Designing a minibinder against a putative restriction endonuclease domain-containing protein

The target is a putative restriction endonuclease domain-containing protein, possibly just one domain of it.

Target sequence: MSLDPAVFAKLREIADQLPQTPGIGKIEIANGTVVMTMSPVKRHELAVIRIAQQLNGQLPQTHPGYIAHGGADLVDPVHGCLRNPDLMVFPEAALDDEAPAFLPHEILLVVEIVSKSNSETDYHAKVADYAAMGIPLYLLVDPRLGTGVIHSEPNYTRRTDFAFGDVITVGPWTLDTGVLRTYGG

Starting binder: MRITTKKGKLIIELDPGEEYIITISILDDDDDDDDVIVSVHVEKKSDGKSITLDFKLDLDDDN

Folding the sequences together gives this model.
Amino acid sequence: MSLDPAVFAKLREIADQLPQTPGIGKIEIANGTVVMTMSPVKRHELAVIRIAQQLNGQLPQTHPGYIAHGGADLVDPVHGCLRNPDLMVFPEAALDDEAPAFLPHEILLVVEIVSKSNSETDYHAKVADYAAMGIPLYLLVDPRLGTGVIHSEPNYTRRTDFAFGDVITVGPWTLDTGVLRTYGG
Amino acid sequence: MRITTKKGKLIIELDPGEEYIITISILDDDDDDDDVIVSVHVEKKSDGKSITLDFKLDLDDDN
């Protein structure tokens, strides 16, 4: 479902005027709204780092010039969506411009780590958003339960569930989830 | 949590150690000027208590 480009531009302008304060982790746009959420706990950040480390160890062999990096915006003007994925895989050369955000065609993989307090409804919406963007691979990691899901194939028609401890295959990459920790544990 | 307005700005004060979600939607944008009326919803995640208010936001205040 497409959002009117004029409305999306207005939402981006609203988002740009919001203050950057300690405690606010993400500012996103979806479903005609600007959404601000709190910064995650440190265990969430540990999961991001451990996944990024494994991907960056393999990318020189599978996709030279690509990196796994977090904290950047991903914008889809066609669908009126602005997301800040916990981690993305993209060519380092995509950083060599003045654009403030990445575009979907630049991204091979999006990783989202479910926050301790976040809603399951929010993560269902993100699956739909990343599928509509045409991003080939989406890895959802849930440290609340020690589980996760790999979404692949166009429109995410393939779903592969896993548990922490598994060695999983995400596209051309192998990830050891035994190094991930659950919240509270 | 406390929400106040001052000189055309919206001030949201969050309780320490609590987690919130803040949602902003456009209500009315029929004018040609830079102002927009928004609905601001602030929800505390621990108990679902929330406040919603309408606010006139000046999008071009750096002139």
């Amino acid at each position: 479902m497409s959002l009117d480009p004029a409305v999306f531009a207005k939402l981006r302008e609203i988002a740009d005027q919001l203050p950057q304060t300690p405690g606010i982790g993400k500012i996103e746009i979806a479903n005609g709204t600007v959404v601000m959420t709190m910064s995650p706990v440190k265990r969430h950040e540990l999961a991001v780092i451990r996944i990024a480390q494994q991907l960056n160890g393999q990318l020189p062999q599978t996709h030279p010039g690509y990196i796994a990096h977090g904290g950047a915006d991903l914008v889809d003007p066609v669908h009126g969506c602005l997301r800040n994925p916990d981690l993305m895989v993209f060519p380092e050369a995509a950083l060599d411009d003045e654009a403030p955000a990445f575009l979907p065609h630049e991204i091979l993989l999006v990783v989202e780590i479910v926050s301790k307090s976040n809603s399951e409804t929010d993560y269902h919406a993100k699956v739909a958003d990343y599928a509509a963007m045409g991003i080939p691979l989406y890895l959802l990691v849930d440290p609340r339960l020690g589980t996760g899901v790999i979404h692949s194939e166009p429109n995410y028609t393939r779903r592969t569930d896993f548990a922490f401890g598994d060695v999983i295959t995400v596209g051309p990459w192998t990830l050891d989830t035994g190094v991930l920790r659950t919240y509270g544990g | 949590m406390r929400i106040t307005t001052k000189k055309g700005k919206l001030i949201i004060e969050l309780d320490p150690g609590e987690e919130y979600i803040i949602t902003i939607s456009i209500l009315d944008d029929d004018d040609d000027d830079d102002d927009v009326i928004v609905s601001v919803h602030v929800e505390k995640k621990s108990d679902g208590k929330s406040i919603t208010l309408d606010f006139k936001l000046d999008l071009d205040d750096d002139n």

All structures and binding effects here are computed rather than measured, and may be mistaken.

What happens with S25I, which puts a hydrophobic side chain in the binder's third strand? The model cannot reliably place the starting design on the target, so S25 has no known partners. The mutant ranks worse and is dropped. Its placement is uncertain too, leaving no contacts to explain the result.

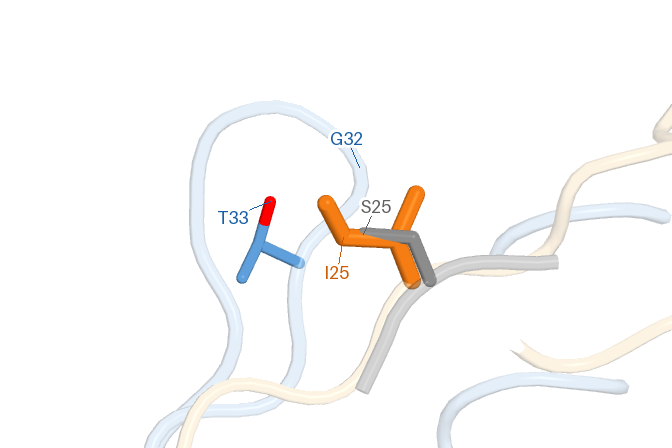
S25I near target G32 and T33, with the old side chain gray, the new one orange and target residues blue. In every panel, a dashed line is a polar contact in that particular model; a bond that most other predictions lack is treated as absent in the text.

And I11V, which shortens a side chain in the second strand of that same unplaced design? Predicted binding is stronger, and this mutant becomes the current lead. The binder now settles on the target, but V11 makes no lasting contact, so its effect is probably indirect.

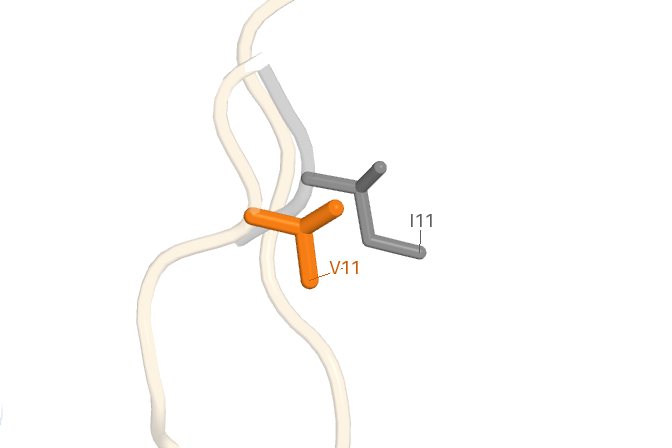
I11V, with no target residue close enough to show.

Binder D29 rests against target K10 and forms a salt bridge with it. How does the neutral swap D29N fare? It is less likely to bind, by the model, and is set aside. No dependable complex emerges, so we cannot tell whether the lost charge or something particular to asparagine is responsible.

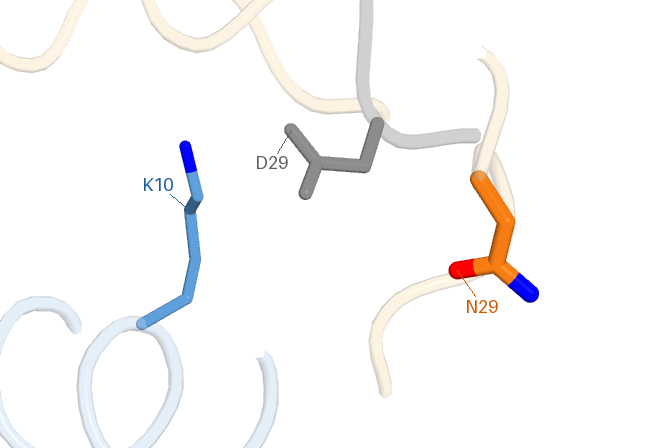
D29N overlaid on the earlier design's pose, beside target K10.

In the second strand, binder I12 leans on target P19. What does trimming it with I12V do? The mutant ranks worse, so isoleucine stays. The binder no longer has a clear position, perhaps because valine does not reach the proline ring as well.

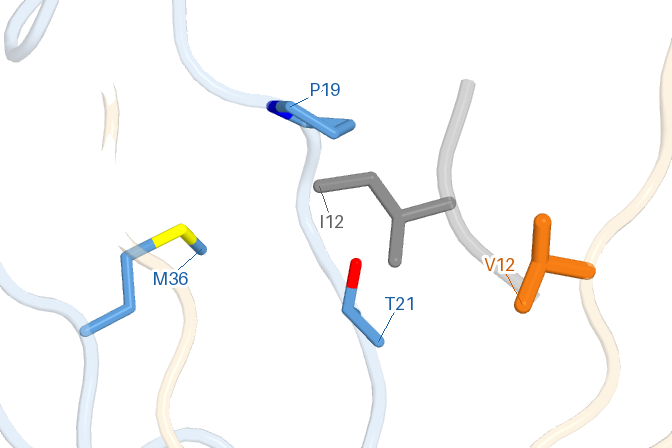
I12V overlaid on the earlier design's pose, with target P19, T21 and M36.

Binder D58, in the fifth strand, only grazes target Q17. What should we expect of D58E, which keeps the charge and adds a carbon? Predicted binding is far weaker, and the swap is rejected. The model loses any definite placement, an effect that so faint a contact does not explain.

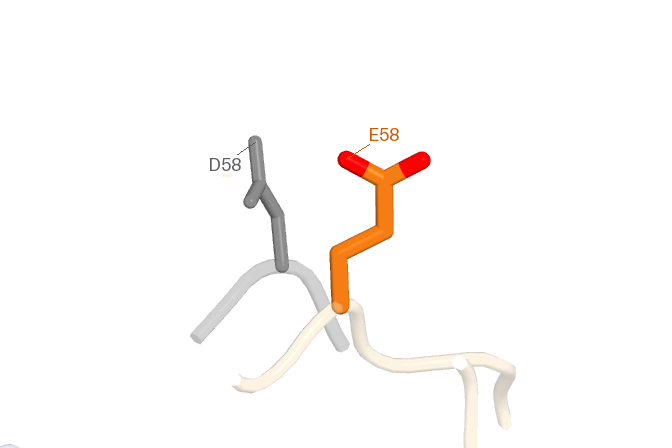
D58E, with no target residue near enough to draw.

What if binder I12, the partner of target P19, changes shape at the same size through I12L? This mutant ranks far better and becomes the current lead. L12 touches target M36 as well as P19, while binder L14 gains contact with target I24, and binder L59 with target Q17. Leucine branches farther from the backbone, which may let it span the two nonpolar residues and seat the whole binder better.

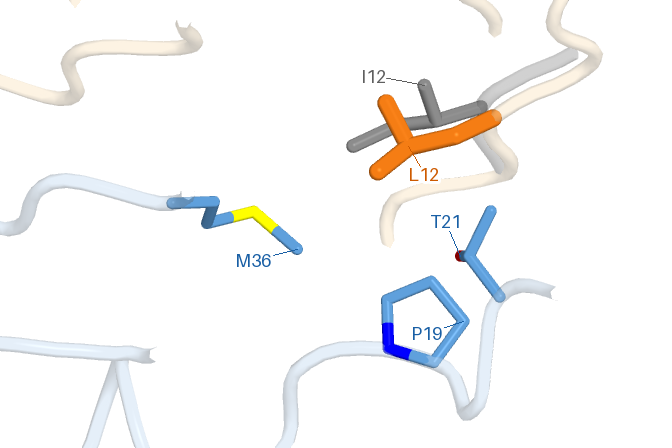
I12L among target P19, T21 and M36.

From a loop, binder L59 lies against target helix residues K10, E13, I14 and Q17, with a backbone hydrogen bond to Q17. How does L59H suit that surface? By the model, it is far less likely to bind, and leucine is retained. The complex becomes uncertain. A polar ring is probably a poor substitute against target I14 and the carbon stretches of the surrounding side chains.

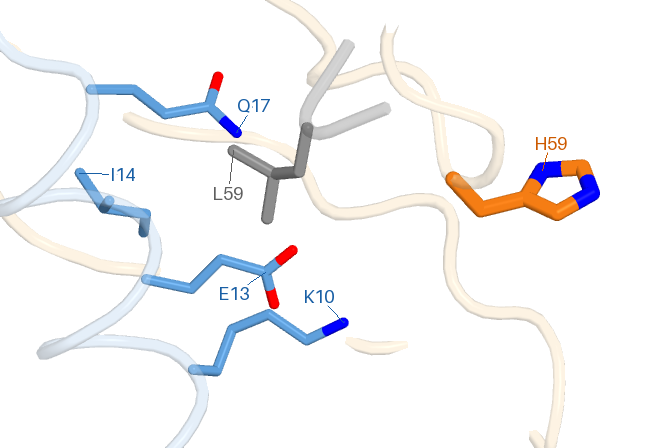
L59H overlaid on the earlier design's pose, with target K10, E13, I14 and Q17.

Binder K45, also in a loop, touches target S117 and hydrogen-bonds to its backbone. What comes of K45I? The swap is expected to enhance affinity and joins the current lead. I45 still meets S117, though the hydrogen bond is gone, as is the contact between binder I21 and target V35. That bond appears dispensable, but the contacts do not account for the gain.

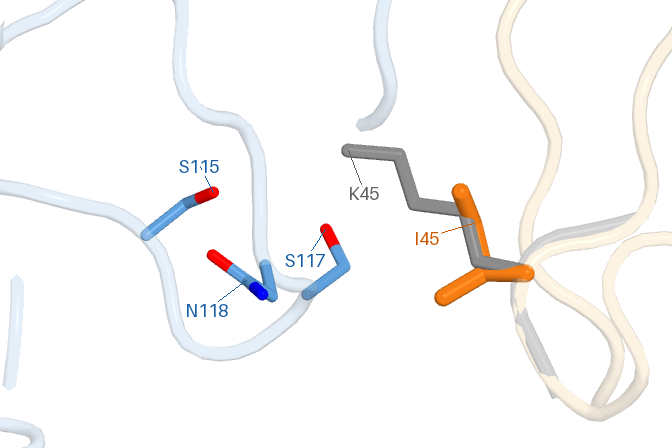
K45I beside target S115, S117 and N118.

In the third strand, binder I24 touches target L18 and shares a backbone hydrogen bond with target V34. What does the large ring of I24W bring? Predicted binding is much weaker, and the lead is unchanged. W24 keeps both interactions and also presses on target V34 and M36, while binder L57 reaches target I14 and binder D60 bonds through its backbone to target Q17. However, binder K9 loses its hydrogen bond to Q17, and binder L12 and L14 part from target M36 and T21, respectively. The bulk seems to shift the interface at its neighbors' expense.

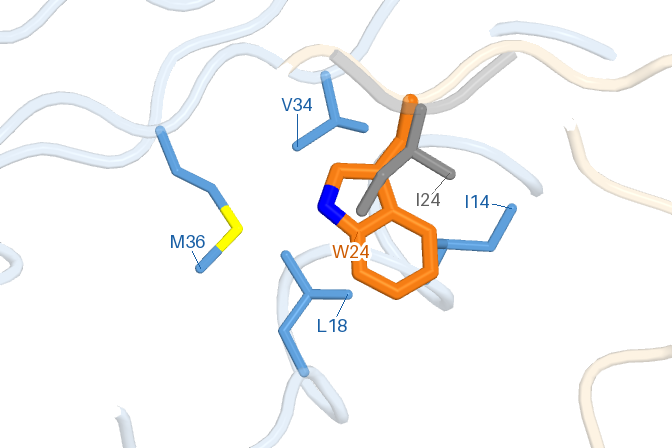
I24W among target I14, L18, V34 and M36.

Now take Y20W/I22M/D29N/V36E. Binder Y20 brushes target M36, T37 and M38, and binder I22 lies on M36 and pairs with its backbone. Binder D29 has its salt bridge to target K10, and binder V36 touches target I14. How do the swaps fare together? The mutant ranks far worse and is discarded, with no reliable placement. A charge against nonpolar I14 is a plausible cause, but D29N already ranked worse alone, and the effects cannot be separated.

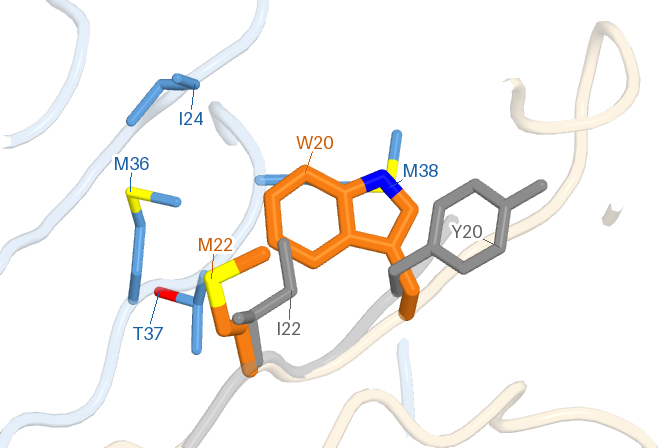
I22M and Y20W with target I24, M36, T37 and M38.

Binder S39, in the fourth strand, has no consistent target partner. Does removing its hydroxyl with S39A matter? Predicted binding is about the same, so the lead stands. Alanine finds no partner either, which probably explains the indifference.

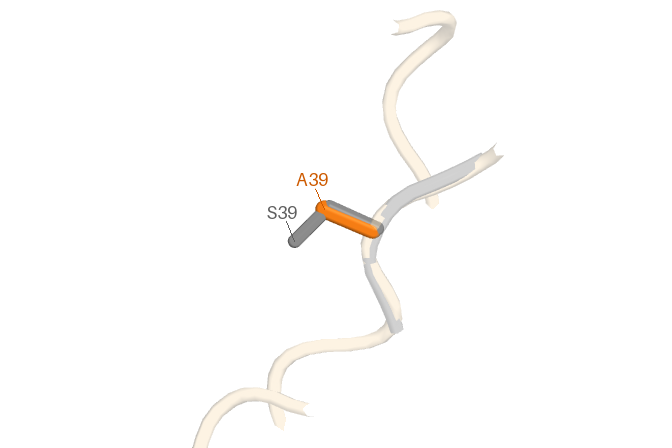
S39A, with no target residue within drawing range.

What about E19D/D29A/S39A/E43L? Binder E19 touches target M38 and binder D29 pairs with target K10, while binder S39 and E43 make no regular contact. This combination is more likely to bind, by the model, and all four swaps enter the current lead. D19 now touches target S117, the other three have no stable partners, and binder I24 adds contact with target V34. No single swap can take the credit, though the salt bridge to K10 is evidently not essential in this setting.

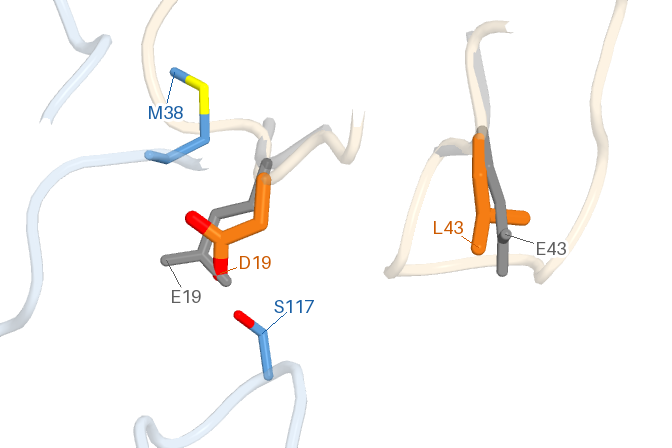
E19D and E43L with target M38 and S117.

Consider L12S/Y20K/I24M/L59A. Binder L12 spans target P19 and M36, binder Y20 meets target M38, binder I24 touches target I14, L18 and V34, and binder L59 lies along the target helix. Where does this mutant land? It ranks far worse and is not kept. The model cannot settle on a complex. Shrinking two leucines probably removes important hydrophobic contact, although none of the four swaps is tested alone.

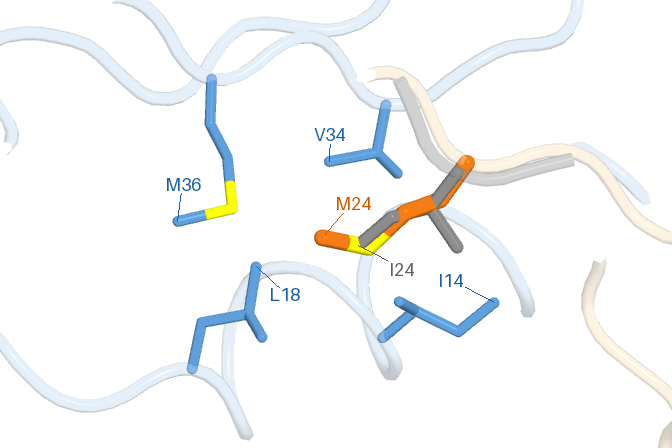
I24M among target I14, L18, V34 and M36.

How does I24F, a smaller aromatic than tryptophan, fit where binder I24 meets target I14, L18 and V34? It is expected to reduce affinity, so I24 remains. F24 keeps L18, V34 and the backbone bond but trades I14 for M36, and binder V38 and L57 pick up target I14. Binder L14 loses target I24 and, as with tryptophan, binder K9 and L12 lose target Q17 and M36. The ring may be displacing L12 from M36.

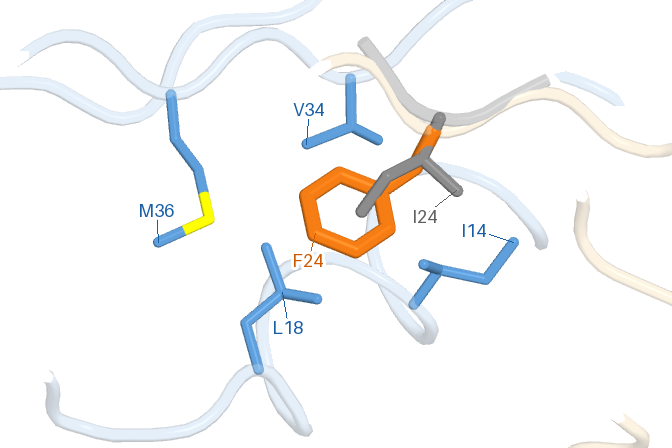
I24F among target I14, L18, V34 and M36.

And going smaller with I24V, against those same target residues I14, L18 and V34? The ranking hardly moves, and the lead keeps isoleucine. V24 retains only the backbone hydrogen bond to V34. This suggests that strand pairing and modest size matter more here than the side chain's own contacts.

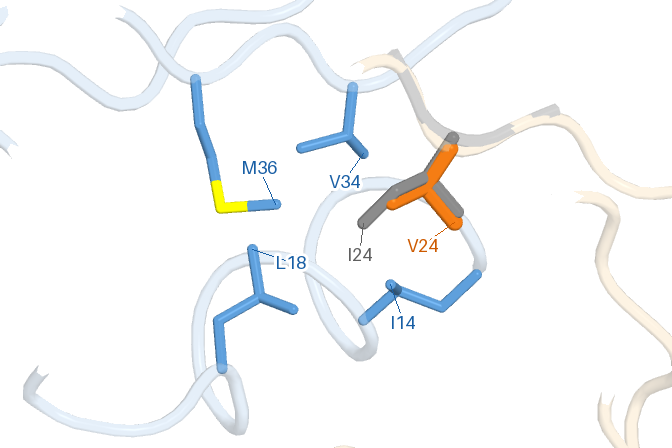
I24V among target I14, L18, V34 and M36.

Binder Y20 rests on target M38. What happens when Y20S takes the ring away? Predicted binding is essentially unchanged, and the swap is not adopted. S20 only skims target M36, T37 and M38. Binder L14 exchanges M38 for target G23, while binder E18 takes up contact with M38, which may compensate.

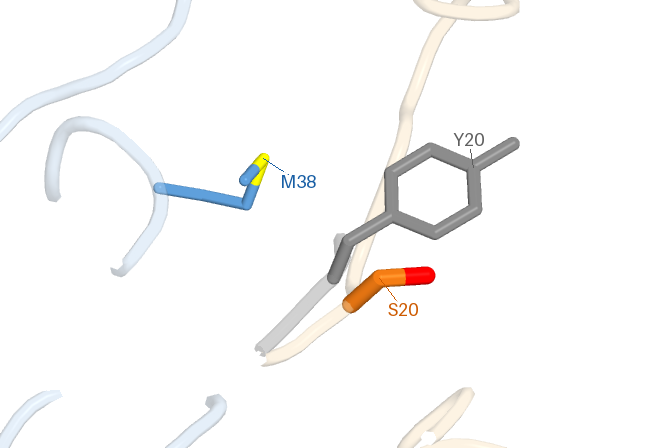
Y20S beside target M38.

The best design overall carries I11V/I12L/E19D/D29A/S39A/E43L/K45I. It ranks far better than the start, and its interface is modelled with confidence.

Final binder: MRITTKKGKLVLELDPGEDYIITISILDADDDDDDVIVAVHVLKISDGKSITLDFKLDLDDDN

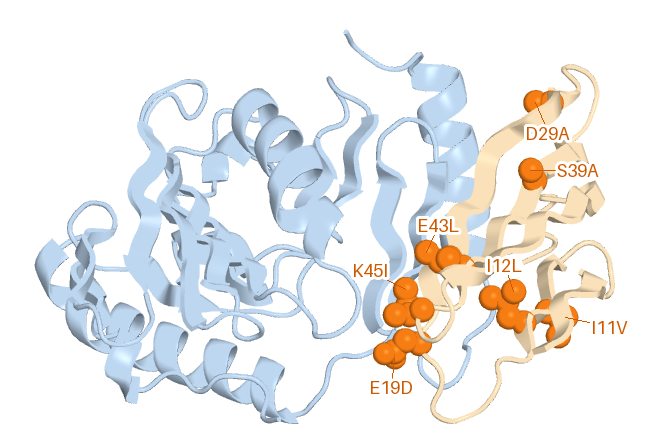
The final complex, with the target pale blue, the binder pale orange and side chains that differ from the start as orange spheres.

So what does this target want from a binder? The predictions favor a strand that pairs with the target's own, here through the backbones of binder I22 and I24 with target M36 and V34, surrounded by aliphatic side chains. Leucine is the best residue tried at binder position 12, spanning target P19 and M36, and at position 59, against the target helix. Position 24 suits isoleucine or valine. Isoleucine is preferred to lysine at position 45, beside target S117, while position 20 can do without its ring.

Other modelled contacts are not tested individually. Binder L10, I26 and V36 cover the target's surface around I14 and L18, binder L14, I21 and T23 meet its strand and nearby loops, and binder K9 hydrogen-bonds to target Q17.

The predictions disfavor aromatic bulk at binder position 24, valine at 12 and histidine at 59. They also disfavor S25I, D29N and especially D58E, for reasons the contacts leave open, so even a conservative swap at the edge of the interface deserves checking.